Designing a nanobody against 4-hydroxybenzoyl-CoA thioesterase

The starting design is a nanobody of 113 residues, modelled against the strands and neighboring loops of 4-hydroxybenzoyl-CoA thioesterase from Alphaproteobacteria. All structures and binding effects here are computed, not measured, and may be mistaken.

Target sequence: MGILNHYSVQVDWGDCDPAGIVFYPNFYRWMDRGFWLLFESRSLTLEALKRRFGVFGGPLVDTSATFVSPARMGDELTVTSCIDDWSRKSFRLRHEFTCKDKEIASGFETRVWGVKKADGAIRAGIIPDEVKALFS

Starting nanobody: DVQLQASGGGSVQAGGSLRLSCVASQNLSKFSTVGWYRQVPGSQRERVALIMAGHPTYAGSVEGRFTISRDNAKNSIYLQMNNLKPEDSAVYYCRARTRRAYWGQGTQVTVSS

Predicted structure:
Amino acid sequence: MGILNHYSVQVDWGDCDPAGIVFYPNFYRWMDRGFWLLFESRSLTLEALKRRFGVFGGPLVDTSATFVSPARMGDELTVTSCIDDWSRKSFRLRHEFTCKDKEIASGFETRVWGVKKADGAIRAGIIPDEVKALFS
Amino acid sequence: DVQLQASGGGSVQAGGSLRLSCVASQNLSKFSTVGWYRQVPGSQRERVALIMAGHPTYAGSVEGRFTISRDNAKNSIYLQMNNLKPEDSAVYYCRARTRRAYWGQGTQVTVSS
């Protein structure tokens, strides 16, 4: 059984477009936050990633979202995140957005294990088995 | 492409049970997220049950009465529906998802009082 993380977003009017529904790029902001909160739930803060693995982030290489129902000011969204696929140098997150059991949106992010090299470049590195184990 | 075939719908009296089945044409284990949705004419399709990272979740209206499961060896997704109510009447759709969602054709559940 894999690891899930949940967090809540209170939709504010500043999150909405002129039509009064959530401006869609905010879902991507919330997926990015979901990624970090999921890692932090396993004690993998950015600082810990740098210190323990020389990893300076999870650069995004692919993402998409599907929008099912609008979310509006005053809604409380629950963001549920997990890692749903591991490769040698990349991993994929699944994010689900709900409001009171109603599906609002869902999405994924494919990220690489971003190792900082001696020349300062961030490149995809091999993901240690111990990291994968923290999410299983 | 994967095809999903839903079955097991039918008519039942309130308080009864039904078991829905959904068979995938290809390896179901590649789908991290599977679920069941339902739709009443004139309404939006709503989530009934979802398995995500091995965790089942349920709509509040069905929690305690419905159980979702998957059997990757049989490429199948199931929904056990107990203590059915007239409000559960709908077309039920299975879904399997990775980057894209694949939907079954739907199976009608009708619960009479």
């Amino acid at each position: 059984m894999g690891i899930l993380n949940h967090y809540s977003v209170q939709v504010d009017w500043g999150d909405c477009d002129p039509a009064g529904i959530v401006f869609y790029p905010n879902f991507y902001r919330w997926m990015d936050r979901g990624f970090w909160l999921l890692f932090e739930s396993r004690s993998l803060t950015l600082e810990a990633l740098k210190r323990r693995f020389g990893v300076f982030g999870g650069p995004l290489v692919d993402t998409s979202a599907t929008f099912v129902s609008p979310a509006r000011m005053g809604d409380e969204l629950t963001v549920t995140s997990c890692i749903d696929d591991w490769s040698r140098k990349s991993f994929r997150l699944r994010h689900e957005f709900t409001c009171k059991d109603k599906e609002i949106a869902s999405g994924f992010e494919t990220r690489v294990w971003g190792v900082k090299k001696a020349d300062g470049a961030i490149r995809a590195g091999i993901i240690p088995d111990e990291v994968k184990a923290l999410f299983s | 492409d994967v095809q999903l075939q839903a079955s097991g719908g039918g008519s039942v009296q309130a308080g009864g049970s039904l078991r829905l089945s959904c068979v995938a044409s290809q390896n179901l284990s590649k789908f991290s997220t599977v679920g069941w949705y339902r739709q009443v004419p004139g309404s939006q399709r709503e989530r009934v049950a979802l398995i995500m990272a091995g965790h089942p979740t349920y709509a509040g209206s069905v929690e305690g009465r419905f159980t979702i499961s998957r059997d990757n060896a049989k490429n199948s997704i199931y929904l056990q529906m107990n203590n059915l109510k007239p409000e559960d009447s709908a077309v039920y759709y299975c879904r399997a998802r990775t980057r894209r969602a694949y939907w079954g054709q739907g199976t009608q559940v009708t619960v009479s009082s």

Numbering runs sequentially along each chain, without an antibody scheme. The binder's CDR2 covers the target's N-terminus and nearby strands, CDR1 reaches the target's Asp84, and CDR3 lies by its Arg92, Arg94 and Phe108. Framework residues meet the target's Ser69, Asp101 and Glu103. Each mutant is compared with the reference, the best design so far, which at first is this one.

What happens with A53Y, in CDR2? The change is predicted to diminish binding. The binder's Ala53 rests against the target's Gly2 and Cys82 and forms a backbone hydrogen bond with Gly2. The mutant has no reliable pose, so we can only infer that a tyrosine ring is too bulky here.

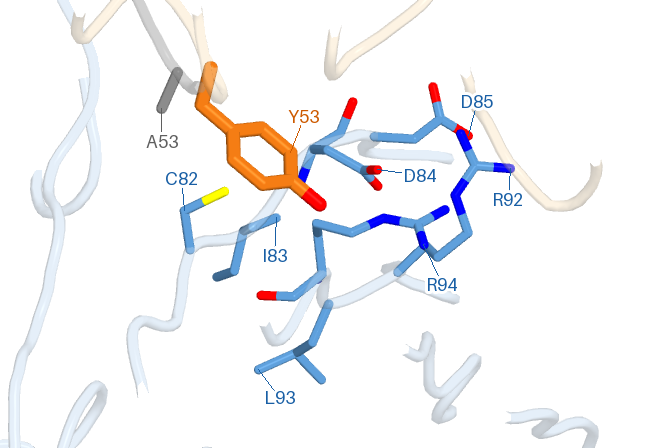
A53Y laid onto the reference pose, with the old side chain gray, the new one orange and target residues, including Cys82, Asp84 and Arg94, blue. These views use one predicted model apiece and draw its polar contacts as dashes; the text follows the consensus of the predictions, so the two can differ.

How does L50D, also in CDR2, fare? It is predicted to destabilize the complex. The binder's Leu50 only grazes the target's Glu96, and the mutant cannot be placed with confidence. Aspartate would put a negative charge near that glutamate, so repulsion is a plausible cause.

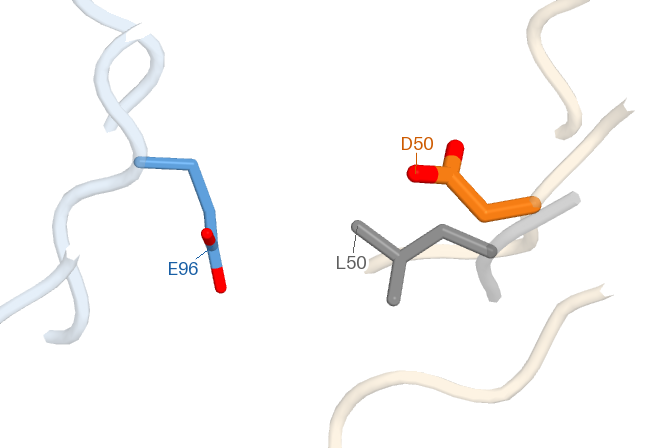
L50D beside the target's Glu96.

Suppose we remove a side chain with A53G? Binding is predicted to diminish, and the pose is uncertain. Glycine can still form a backbone hydrogen bond, but lacks the methyl group with which alanine can pack against the target's Gly2 and Cys82. Taken with tyrosine, this suggests a site that suits a small side chain.

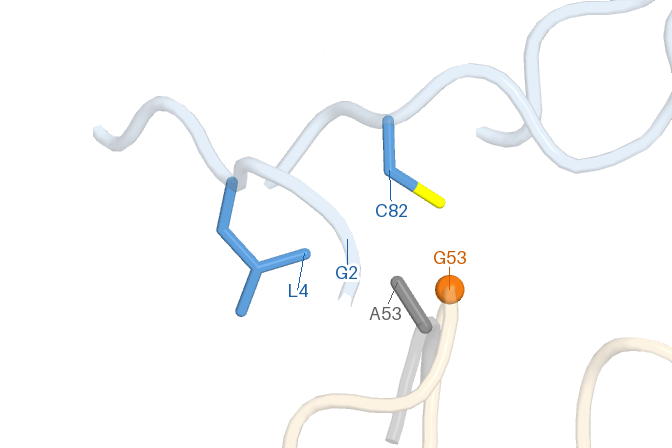
A53G with the target's Gly2, Leu4 and Cys82.

What about the next position, with G54Q? This mutant is predicted to destabilize the complex. The binder's Gly54 just brushes the target's Met1, and no dependable pose emerges with glutamine. That faint contact explains little, though the loop may need a backbone shape that glycine adopts most easily.

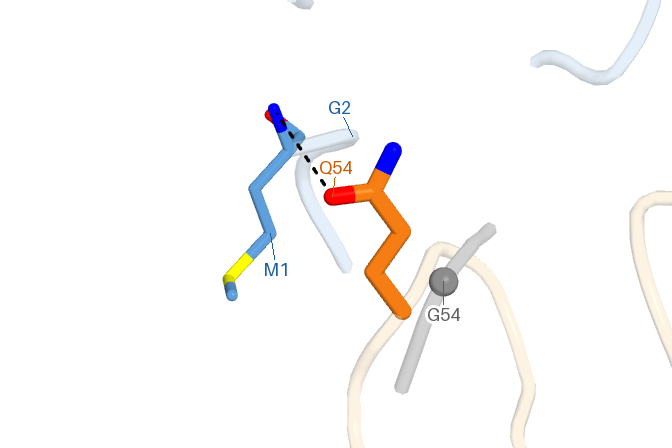
G54Q near the target's Met1 and Gly2.

Turning to CDR1, what does S32A do? The prediction is diminished binding. The binder's Ser32 lies against the target's Asp84 and hydrogen bonds to it. The mutant's placement is unresolved, but alanine has no hydroxyl to offer a carboxylate, which may account for the loss.

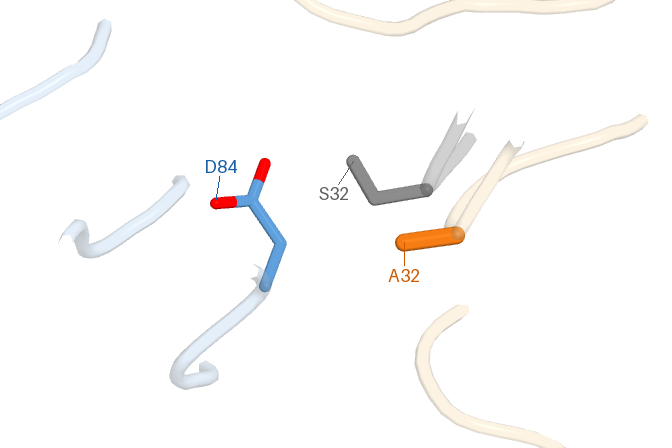
S32A beside the target's Asp84.

And a charged residue there, S32E? It is predicted to destabilize the complex, again without a trustworthy pose. Glutamate would replace a hydrogen bond donor with a negative charge near the target's Asp84. Both changes at this position remove the hydroxyl, so serine's bond probably matters.

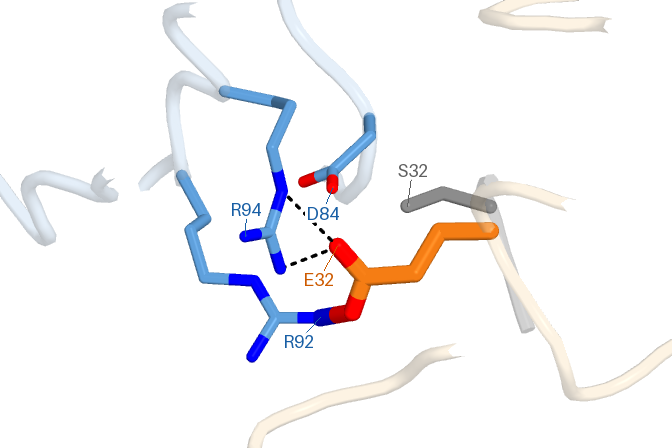
S32E with the target's Asp84, Arg92 and Arg94.

How does CDR3 respond to R99W? Tryptophan is predicted to diminish binding. The binder's Arg99 leans on the target's Phe108, while sitting close to the like charge of the target's Arg92. An aromatic ring might seem to suit both neighbors, yet the mutant has no convincing pose. Perhaps arginine's flexible chain fits where a rigid ring cannot.

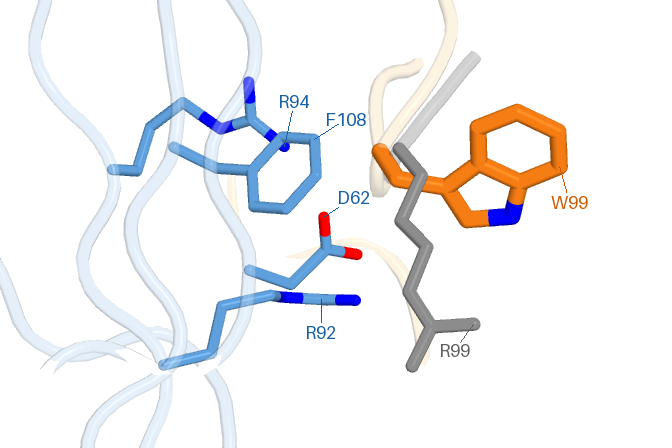
R99W among the target's Asp62, Arg92, Arg94 and Phe108.

What follows from G54N, back in CDR2? A destabilized complex is predicted, with its arrangement in doubt. Asparagine can often stand in for glycine in turns, but here it loses out, as glutamine did. Since glycine hardly meets the target's Met1, loop shape or lack of room seems a likelier cause than lost contact.

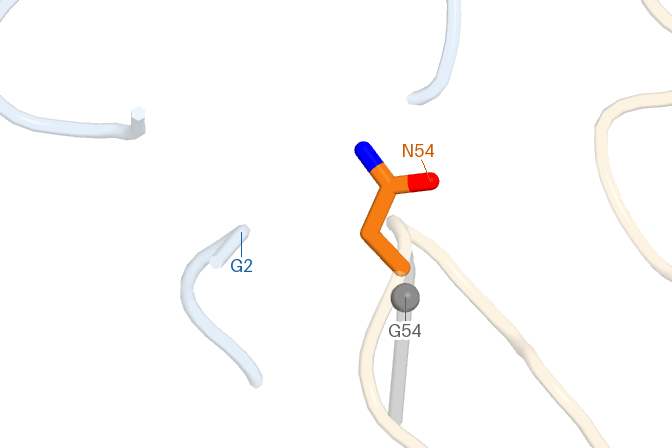
G54N near the target's Gly2.

What if we make M52T in the same loop? The change is predicted to diminish binding. The binder's Met52 spreads across the target's Leu4, Thr80, Ser81, Cys82, Arg94 and Glu96. There is no firm pose for the mutant, but short, branched threonine probably cannot cover the same surface. The starting design remains the reference.

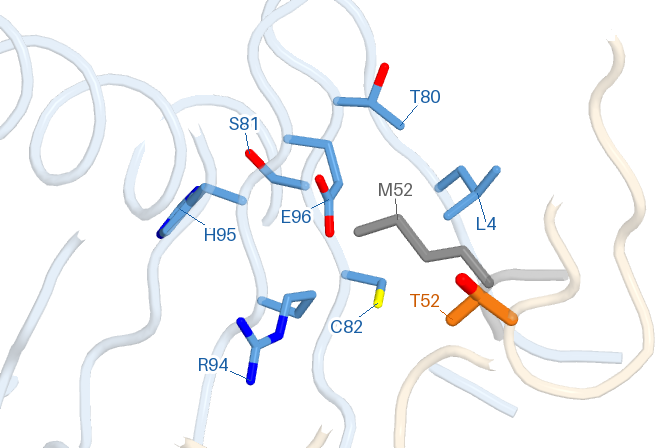
M52T laid onto the reference pose, with target residues including Leu4, Thr80, Cys82, Arg94 and Glu96.

Where does H55V, further along CDR2, take us? It is predicted to boost binding. The binder's His55 packs against the target's Met1 and Leu4 and hydrogen bonds to the backbone of Gly2. Valine gives up that bond and keeps the packing, which suggests that a compact nonpolar group suits these greasy neighbors better. This mutant becomes the reference.

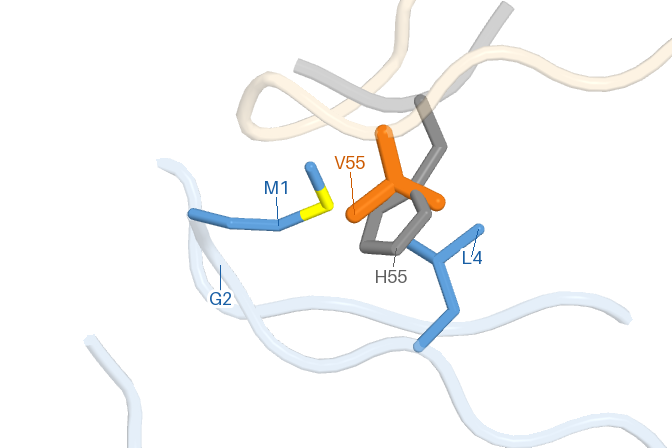
H55V with the target's Met1, Gly2 and Leu4.

What does T98E do in CDR3? Glutamate is predicted to stabilize the complex. The binder's Thr98 makes a backbone hydrogen bond to the target's Arg94, and Glu98 keeps it while adding a salt bridge to the target's Arg92. Elsewhere, the binder's Arg95 gains a salt bridge to the target's Glu96. Better charge pairing is the likely reason, and T98E joins H55V in the reference.

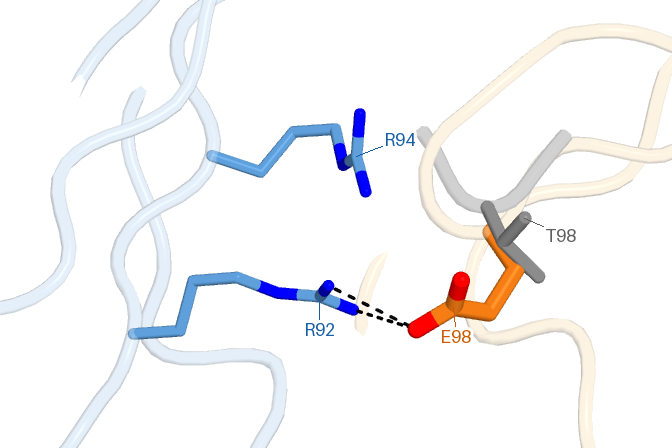
T98E with the target's Arg92 and Arg94.

How about A59D, at the end of CDR2? This change is predicted to diminish binding sharply. The binder's Ala59 sits against the target's Asp101, which also hydrogen bonds to the backbone of the binder's Gly60. The mutant yields no credible pose, but one carboxylate pressed against another could well disrupt both contacts. Alanine stays.

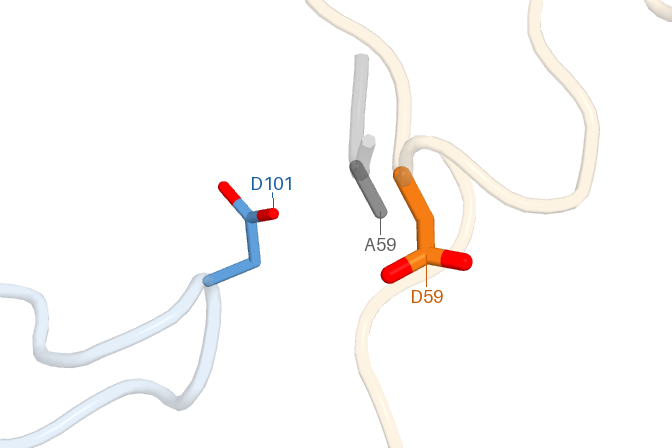
A59D beside the target's Asp101.

What comes of T57I, nearby in CDR2? A boost in binding is predicted. The binder's Thr57 scarcely reaches the target's Leu4, whereas isoleucine packs against it. Both side chains are branched, but isoleucine is longer and nonpolar, which presumably suits leucine. The change enters the reference even though the salt bridge from the binder's Arg95 to the target's Glu96 drops out of this model.

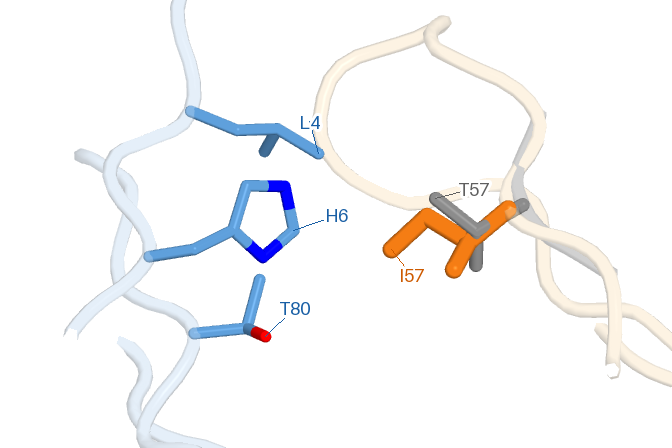
T57I with the target's Leu4, His6 and Thr80.

What should we expect from R97M in CDR3? Methionine is predicted to stabilize the complex. In the reference, the binder's Arg97 holds its positive charge close to the target's Arg94. Met97 packs against that arginine instead, probably keeping useful bulk without the repulsion.

Other shifts may contribute. The binder's Tyr37 now packs against the target's Glu103, and its Arg45 forms a backbone hydrogen bond with the same residue. The binder's Arg99 no longer crowds the target's Arg92, although its Glu46 approaches the like charge of the target's Asp101. R97M is carried forward.

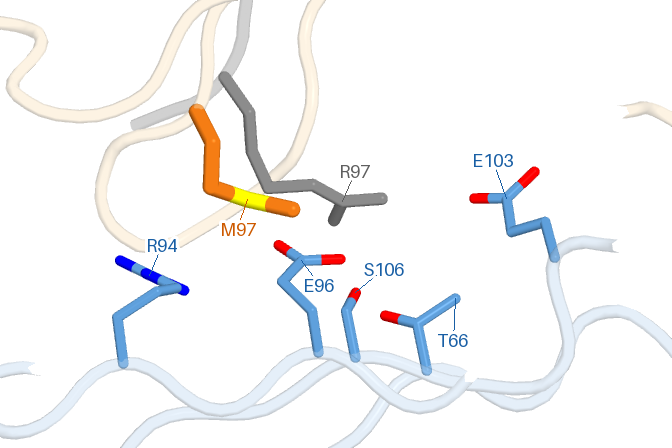
R97M with target residues including Arg94, Glu96 and Ser106.

And if we revisit CDR2 with V55E? The mutant is predicted to diminish binding. In the current reference, the binder's Val55 touches the target's Met1, Gly2 and Leu4, while glutamate retains only Met1 and Leu4. Valine outperforms both histidine and glutamate, so this patch appears to prefer a compact hydrophobic partner to a polar one. Valine is kept.

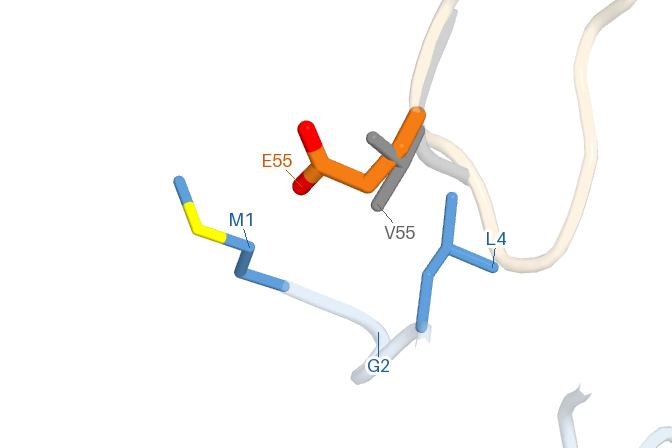
V55E with the target's Met1, Gly2 and Leu4.

The best design overall is H55V+T57I+R97M+T98E. It is predicted to bind far better than the starting nanobody, and its interface is modelled with confidence.

Final nanobody: DVQLQASGGGSVQAGGSLRLSCVASQNLSKFSTVGWYRQVPGSQRERVALIMAGVPIYAGSVEGRFTISRDNAKNSIYLQMNNLKPEDSAVYYCRAMERRAYWGQGTQVTVSS

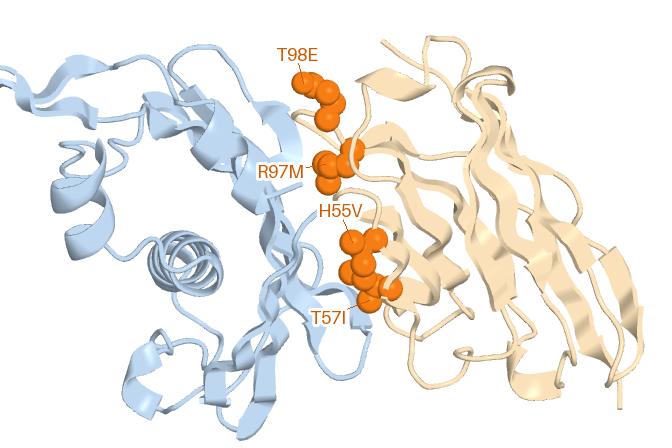
The whole final complex, with the target pale blue, the binder pale orange and side chains that differ from the start as orange spheres.

So what does this target want from a binder? Around its Met1, Leu4 and Cys82, the predictions favor nonpolar packing from CDR2: long Met52, small Ala53, compact Val55 and branched Ile57, with glycine kept at 54. Along its strands, they favor attention to charge in CDR3, with Glu98 paired to the target's Arg92 and neutral Met97 against its Arg94. In the final model, the binder's Arg99 packs on the target's Phe108 and forms a salt bridge to Asp62, while the binder's Arg95 bridges to Glu96 and Glu103.

The predictions also favor keeping the binder's Ser32 hydroxyl for the target's Asp84, Leu50 beside its Glu96 and Ala59 against its Asp101. Framework contacts from the binder's Tyr37, Gln44 to Arg47 and Gly60 complete the modelled interface, though no mutant tests them. The changes to avoid, by these predictions, are large rings at binder positions 53 and 99, smaller side chains at 52 and 53, polar residues at 55, and acidic residues facing the target's Asp84, Glu96 or, above all, Asp101.